The target is a metalloendopeptidase from lamprey (Petromyzontidae), and the binder is a nanobody.

Target sequence: MRHSVQKWPKAGDGRIYVPYKVSLAFYEGDVKKIEEAALEFEKKTCIRFIPRSSQTDYIYIHAWDGNWSFLGHQGRDQALSLEPGKVTKGVVLHELMHALGFHHEHCRSDRDDHVFVLSHNVKPEWVDAIVKTTPHEHNLRTPYDYSSVTHYGMTAGSKDEHSPTLVPRDTSTRRRFGGGHTLSEGDVKKIEKMFGCEPVPRGPSDATQAWTLGERHTAGELR

Starting nanobody: QVQLQESGGGLVQAGGSLRLSCAASGRTDNIYVNGWYRQAPGKERELVATILRGGDTDYADSVRGRFTIARDNAKNTVYLQMNSLNPEDTAVYYCNAFEIRGGTDIPTQYWGQGTQVTVSS

Predicted starting complex, target first:
């Protein structure tokens, strides 16, 4: 359909293999953060980001200007950009979620039921960052998730870096608001519903141990 | 909307040169990446050259040293100078642009219609 986000194909073993290539222009520390993010998807989901060899469809991670990604499976090599020397696991998780087909959480068609948008505090050049996307079935199949790695923080795009631009309507429970350096439970659930993964057990494991070293609470902002 | 129009293609002898142009019209303020791609018959479309908003350039290995990408901001036009052409450079060449509005971080991609380059032996 003309408006549907395309999905990376599911393999016979039930996993989704997403090949990627990393520019040689990145610092070693940047590459490690990219690998840590790829590993988190592997440990928590059926997504497998694998080094590209001969595949025609793959993510090419460039050390270009700004952090950004094309949305979903483009059917060819597709760019993803990370700022060299500034790569964090949270930013990589954020952009890889876009590459899997997920928009910003705070741009959901139902977002106004969950956040106040203080547009008067938003930099003029950022006004498009708070425009709601059209509804997607996949975005509305799970509850709104303040903690999604694709949700911006309270001061994202702020004119003065201090004035809030996004404020949660529900303050009854303390939780991560935007950002972070791990996939949220909501992020994992969205992947499971979109790609038909079986839930990964949440008990102790080598995989669980690996990603907890990178987990941080961030009242985050990302790009 | 951004619209891209290629020109400058044609038939050229091996060892010759050709200069492709890509004129952009419409809202061009937020273009972050301009590029040239090519597609030979029966082959996948491949990236040839890129130029970033700040002026940095990069090239596919197969064209490095022979092709030069440049941008004239006053004319909103991107060029691909192709020197030392060989028959393997025969393809339809497409120009491309990525628009990224502030804070949105999902680009909109625009393509030209393509221009044929044919290199005879």
């Amino acid at each position: 359909m003309r408006h549907s986000v395309q999905k990376w194909p599911k393999a016979g073993d039930g996993r989704i293999y997403v090949p990627y290539k990393v520019s040689l222009a990145f610092y070693e520390g940047d590459v490690k953060k990219i690998e840590e993010a790829a590993l988190e998807f592997e440990k928590k989901t059926c997504i497998r980001f694998i080094p590209r060899s001969s595949q025609t469809d793959y993510i090419y991670i460039h050390a270009w200007d700004g952090n950004w990604s094309f949305l979903g499976h483009q059917g060819r090599d597709q760019a993803l950009s990370l700022e060299p020397g500034k790569v964090t696991k949270g930013v990589v998780l954020h952009e890889l979620m876009h590459a899997l087909g997920f928009h910003h959480e705070h741009c959901r068609s139902d977002r106004d039921d969950h956040v106040f948008v203080l547009s008067h505090n938003v930099k003029p050049e950022w006004v498009d960052a708070i425009v709601k996307t059209t509804p997607h079935e996949h975005n509305l199949r799970t509850p709104y998730d303040y903690s999604s790695v694709t949700h911006y923080g309270m001061t994202a795009g702020s004119k003065d870096e201090h004035s809030p631009t996004l404020v949660p309507r529900d303050t009854s429970t303390r939780r991560r608001f935007g950002g972070g350096h791990t996939l949220s439970e909501g992020d994992v659930k969205k992947i499971e519903k979109m790609f038909g993964c079986e839930p990964v057990p949440r008990g102790p494991s080598d995989a669980t141990q690996a990603w907890t070293l990178g987990e941080r609470h961030t009242a985050g902002e990302l790009r | 909307q951004v619209q891209l129009q290629e020109s400058g293609g044609g038939l050229v002898q091996a060892g010759g040169s050709l200069r492709l142009s890509c004129a952009a019209s419409g809202r061009t303020d937020n273009i972050y990446v301009n590029g040239w791609y090519r597609q030979a018959p029966g082959k996948e479309r491949e990236l040839v050259a890129t130029i970033l908003r700040g002026g940095d350039t990069d090239y596919a290995d197969s064209v490095r040293g022979r092709f030069t990408i440049a941008r004239d901001n006053a004319k909103n036009t991107v060029y691909l100078q192709m020197n030392s052409l060989n028959p393997e450079d025969t393809a339809v060449y497409y120009c491309n642009a990525f628009e990224i509005r502030g804070g949105t971080d999902i680009p909109t991609q625009y393509w030209g219609q393509g221009t044929q380059v044919t290199v005879s032996s």

Numbering is sequential along each chain rather than by antibody convention. The target's site includes an aromatic stretch (W64, W68, F70), a histidine cluster (H94, H98, H104) and acidic residues such as D65, E125 and D128. All structures and binding changes here are computed predictions, not measurements. Each mutant is built on the parent, the best design so far, and substitutions are always in the nanobody.

In CDR3, the backbone of G103 hydrogen-bonds to target Y152, D105 bonds to target S69 and the histidines, and P107 rests on target W68, S69 and F70. Should G103→R, D105→S and P107→R make binding worse?

Result: Yes, it is predicted to be far worse. No reliable pose emerges, so we cannot single out a cause.

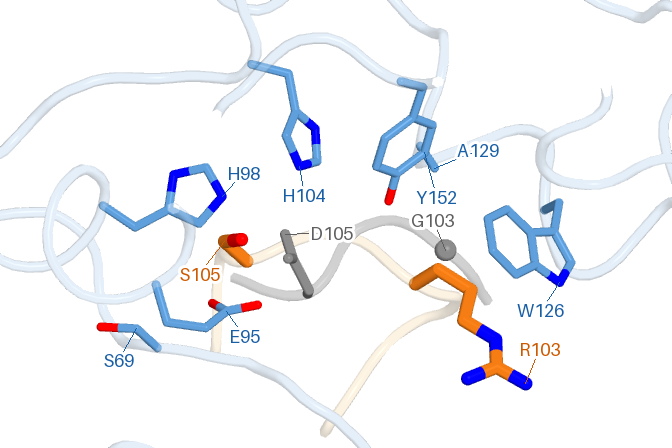
D105→S and G103→R near target S69, H98, H104 and Y152, with old side chains gray, new ones orange and target residues blue. Each close-up shows one of several predicted models, with close polar atoms joined by dashes; only those that persist from model to model count as bonds in the text.

I100 lies against target W68, G102 grazes target E125, W126 and A129, and T104 meets target D128. What should we expect from I100→M, G102→A and T104→V?

Result: They are expected to diminish binding. M100 keeps W68, A102 presses on E125 and W126, and V104 adds A129, while nanobody P107 loses its packing against target S69. The extra bulk may displace the loop.

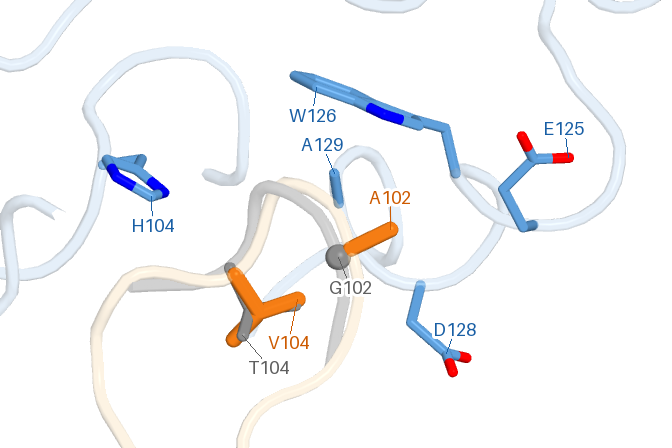
T104→V and G102→A beside target E125, W126, D128 and A129.

T50 in CDR2 brushes target W64, G102 skims target E125 and W126, and I106 sits against target L71 and H98. What is the effect of T50→M, G102→W and I106→T?

Result: Negative, and strongly so, in the prediction. The binder's placement becomes uncertain, leaving no contacts to explain why.

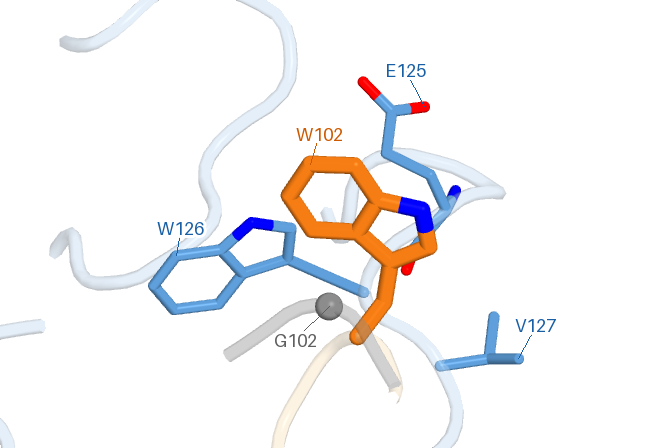
G102→W, laid onto the parent's pose, with target E125, W126 and V127.

R101 forms a salt bridge with target D128, while D105 and I106 lie at the target's histidine cluster. Would R101→Y, D105→N and I106→H make the binder better?

Result: Probably not; predicted binding is far worse, with no dependable pose. Disturbing several loop contacts together may be too much.

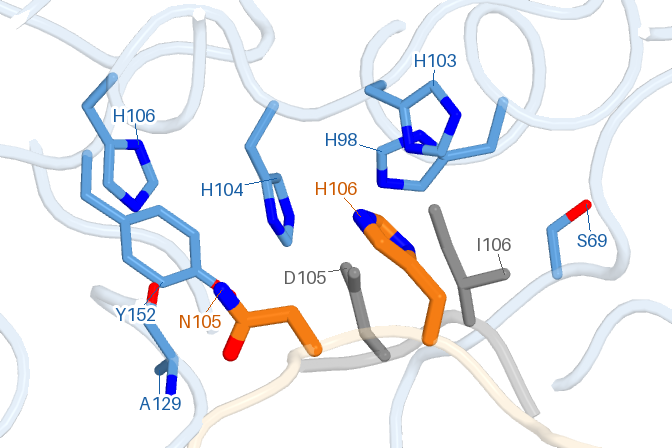
D105→N and I106→H, laid onto the parent's pose, near target S69, H98, H103 and H104.

T108 in CDR3 has no steady partner on the target. Should the T108→D mutant bind worse than the parent?

Result: No, it is predicted to bind better, and it becomes the parent. D108 only just reaches target R2, so attraction between opposite charges is a likelier reason than packing.

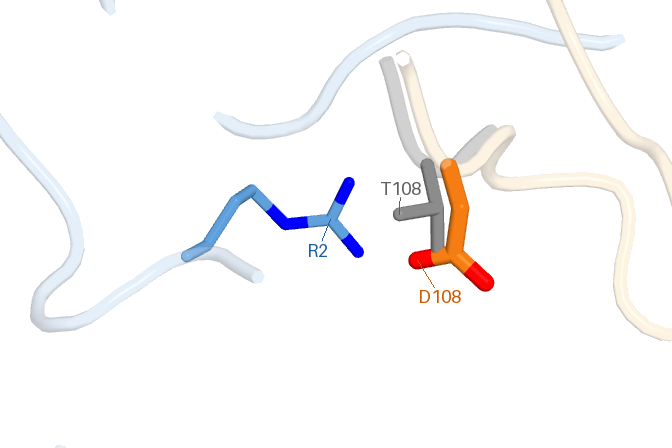
T108→D with target R2.

Return to G102, lightly touching target E125, W126 and A129. What is the expected effect of G102→I alone?

Result: Binding is expected to fall sharply. I102 presses against E125 and W126, and nanobody framework residue E44 stops packing against target R76. This turn probably needs glycine's small size or backbone freedom.

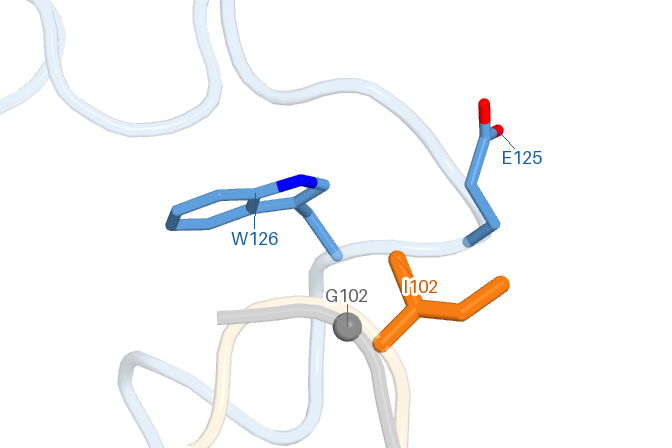
G102→I beside target E125 and W126.

Y32 in CDR1 leans on target D65, G102 borders target W126, and I106 contacts target L71 and H98. How do Y32→F, G102→D and I106→T affect binding?

Result: Negatively, by a large predicted margin. Without a trustworthy pose we can only speculate, but an aspartate near target E125 could be repelled.

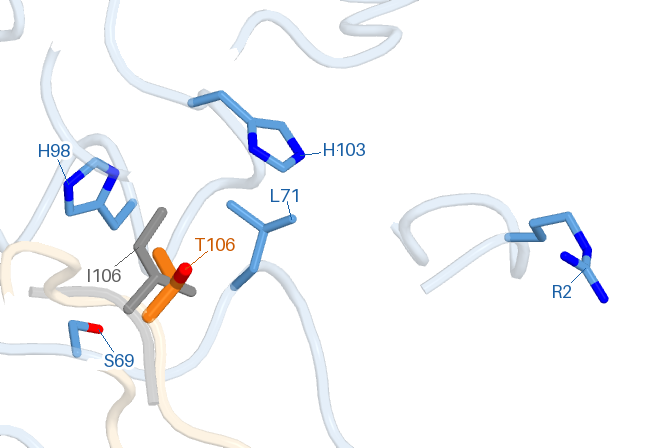
I106→T among target S69, L71, H98 and H103.

Consider R101 again, paired with target D128. Would R101→Y by itself improve the binder?

Result: Probably not; modelled binding is far worse. Y101 hardly reaches D128 and the pose shifts, parting nanobody G103 from target Y152 and costing framework E44 and R45 contacts with target R76. The rigid ring may fit poorly here.

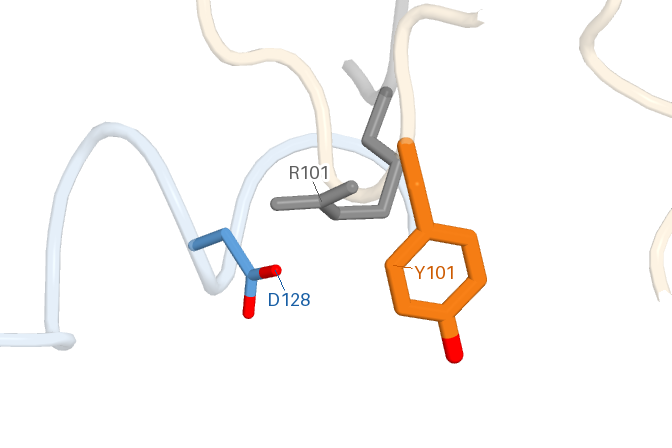
R101→Y with target D128.

Y32 touches target D65, the backbone of G103 hydrogen-bonds to target Y152, and I106 nestles against target L71 and H98. What should we expect from Y32→F, G103→N and I106→D?

Result: They are expected to weaken binding greatly. The pose is too uncertain to show why, but a charged aspartate may be a poor neighbour for the target's nonpolar L71.

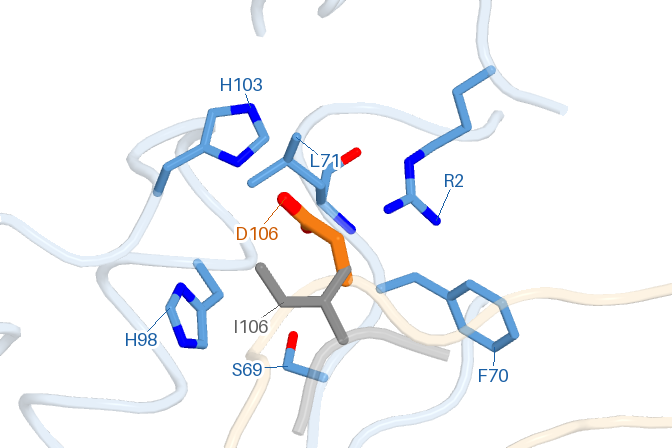
I106→D, laid onto the parent's pose, near target S69, L71, H98 and H103.

Y32 lies on target D65; in CDR3, F98 covers target W64, W68 and F70, and I100 also meets W68. Should a mutant with Y32→R, F98→I and I100→V bind worse than the parent?

Result: No, it is predicted to bind better, and it becomes the parent, retaining D108. R32 makes a salt bridge with D65 and hydrogen-bonds to its backbone. I98 keeps W64 and W68, and V100 keeps W68. Nanobody T50 settles against W64 and D105 gains a bond to target Y152, although E44 and R45 lose their bonds to target R76. The new charge pair plausibly helps, but no substitution is tested alone.

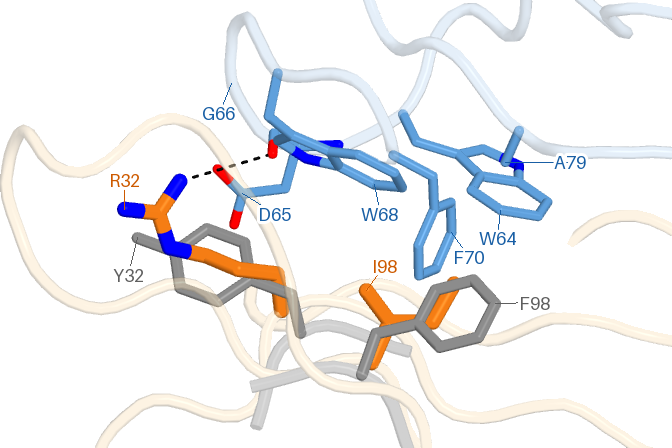
F98→I and Y32→R beside target W64, D65, W68 and F70.

D105 now hydrogen-bonds to target S69, H94, H104 and Y152, close to the like-charged target E95. What effect should D105→F have?

Result: It is expected to have little effect, so the parent stays. F105 lies instead against target W126 and L222, and nanobody E44 pairs with target R52. Nonpolar contact and relief of repulsion may offset the lost bonds.

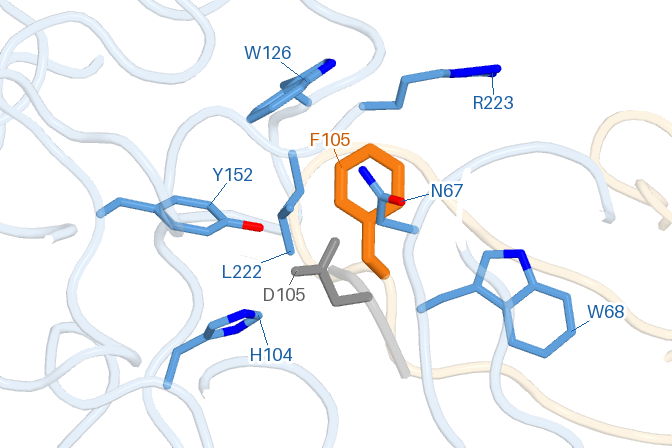
D105→F among target H104, W126, Y152 and L222.

R101 still holds its salt bridge to target D128. What is the effect of R101→T?

Result: Neutral, by prediction, and the parent stays. T101 touches D128 without the bridge, nanobody T104 gains target A129, and E44 again pairs with target R52. This suggests that tyrosine's problem is its shape more than the missing charge, though the parents differ.

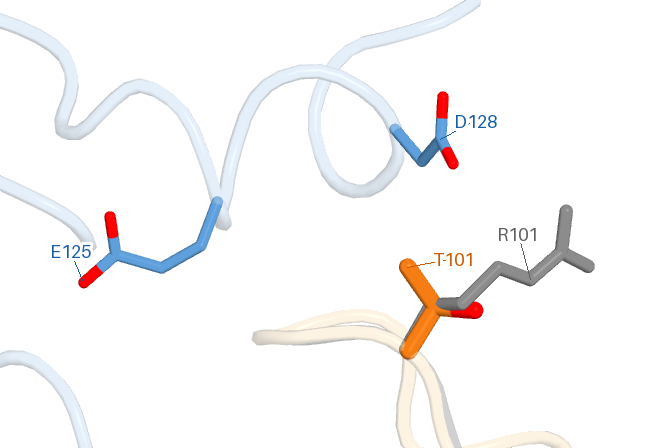
R101→T beside target E125 and D128.

The backbones of G102 and G103 hydrogen-bond to target E125 and Y152 respectively, and P107 rests on target W68, S69 and F70. Would G102→F, G103→S and P107→I make a better binder?

Result: Probably not; computed binding is far worse. I107 keeps proline's partners, but F102 merely grazes target D128, S103 meets target W126, and the glycines' hydrogen bonds disappear. Nanobody T104 also loses D128, and D105 loses Y152. Replacing the glycines probably distorts the turn.

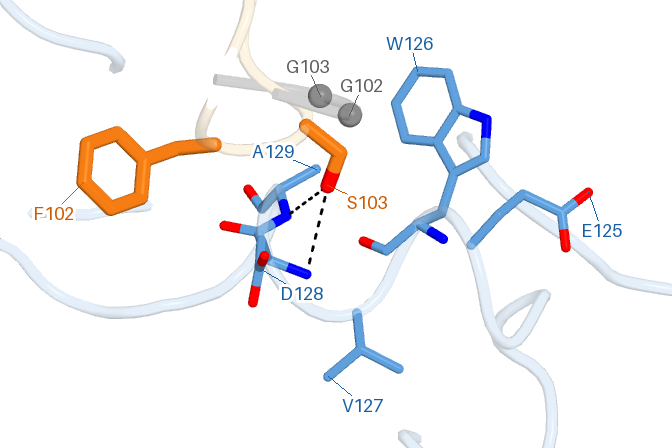
G103→S and G102→F near target E125, W126 and D128, with the parent laid onto the mutant's pose.

Take P107 alone, against target W68, S69 and F70. Should the P107→V mutant bind worse than the parent?

Result: No, predicted binding is about the same, and proline stays. V107 keeps W68 and F70 and forms a backbone hydrogen bond with S69. That may balance losses elsewhere, including the bridge from nanobody R101 to target D128.

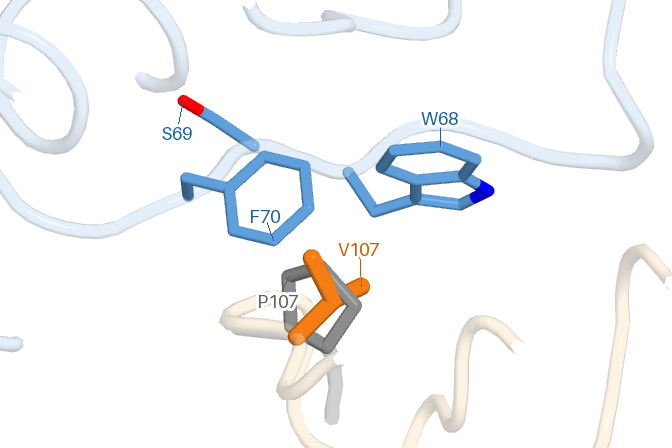
P107→V against target W68, S69 and F70.

The best design carries Y32→R, F98→I, I100→V and T108→D, and is predicted to bind far better than the start.

Final nanobody: QVQLQESGGGLVQAGGSLRLSCAASGRTDNIRVNGWYRQAPGKERELVATILRGGDTDYADSVRGRFTIARDNAKNTVYLQMNSLNPEDTAVYYCNAIEVRGGTDIPDQYWGQGTQVTVSS

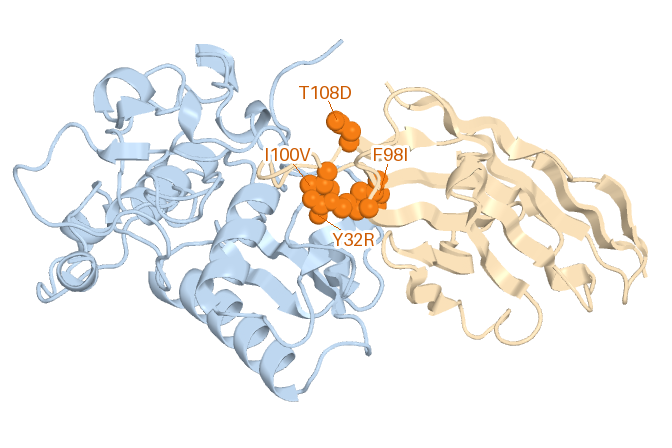
The final complex, with the target pale blue, the nanobody pale orange and the substituted side chains as orange spheres.

So what does this target want? The predictions favor positive residues at nanobody positions 32 and 53 facing target D65, and an aspartate at 108 near target R2. They favor nonpolar side chains at 33, 52, 98, 100 and 107 over the target's aromatic stretch. Isoleucine stays at 106, against target L71 and H98, though its polar replacements appear only alongside other substitutions. Position 105 accepts aspartate or phenylalanine, 107 proline or valine, and 101 arginine or threonine. The predictions argue against tyrosine at 101 and against crowding the CDR3 turn: keep glycine at 102 and, less certainly, at 103.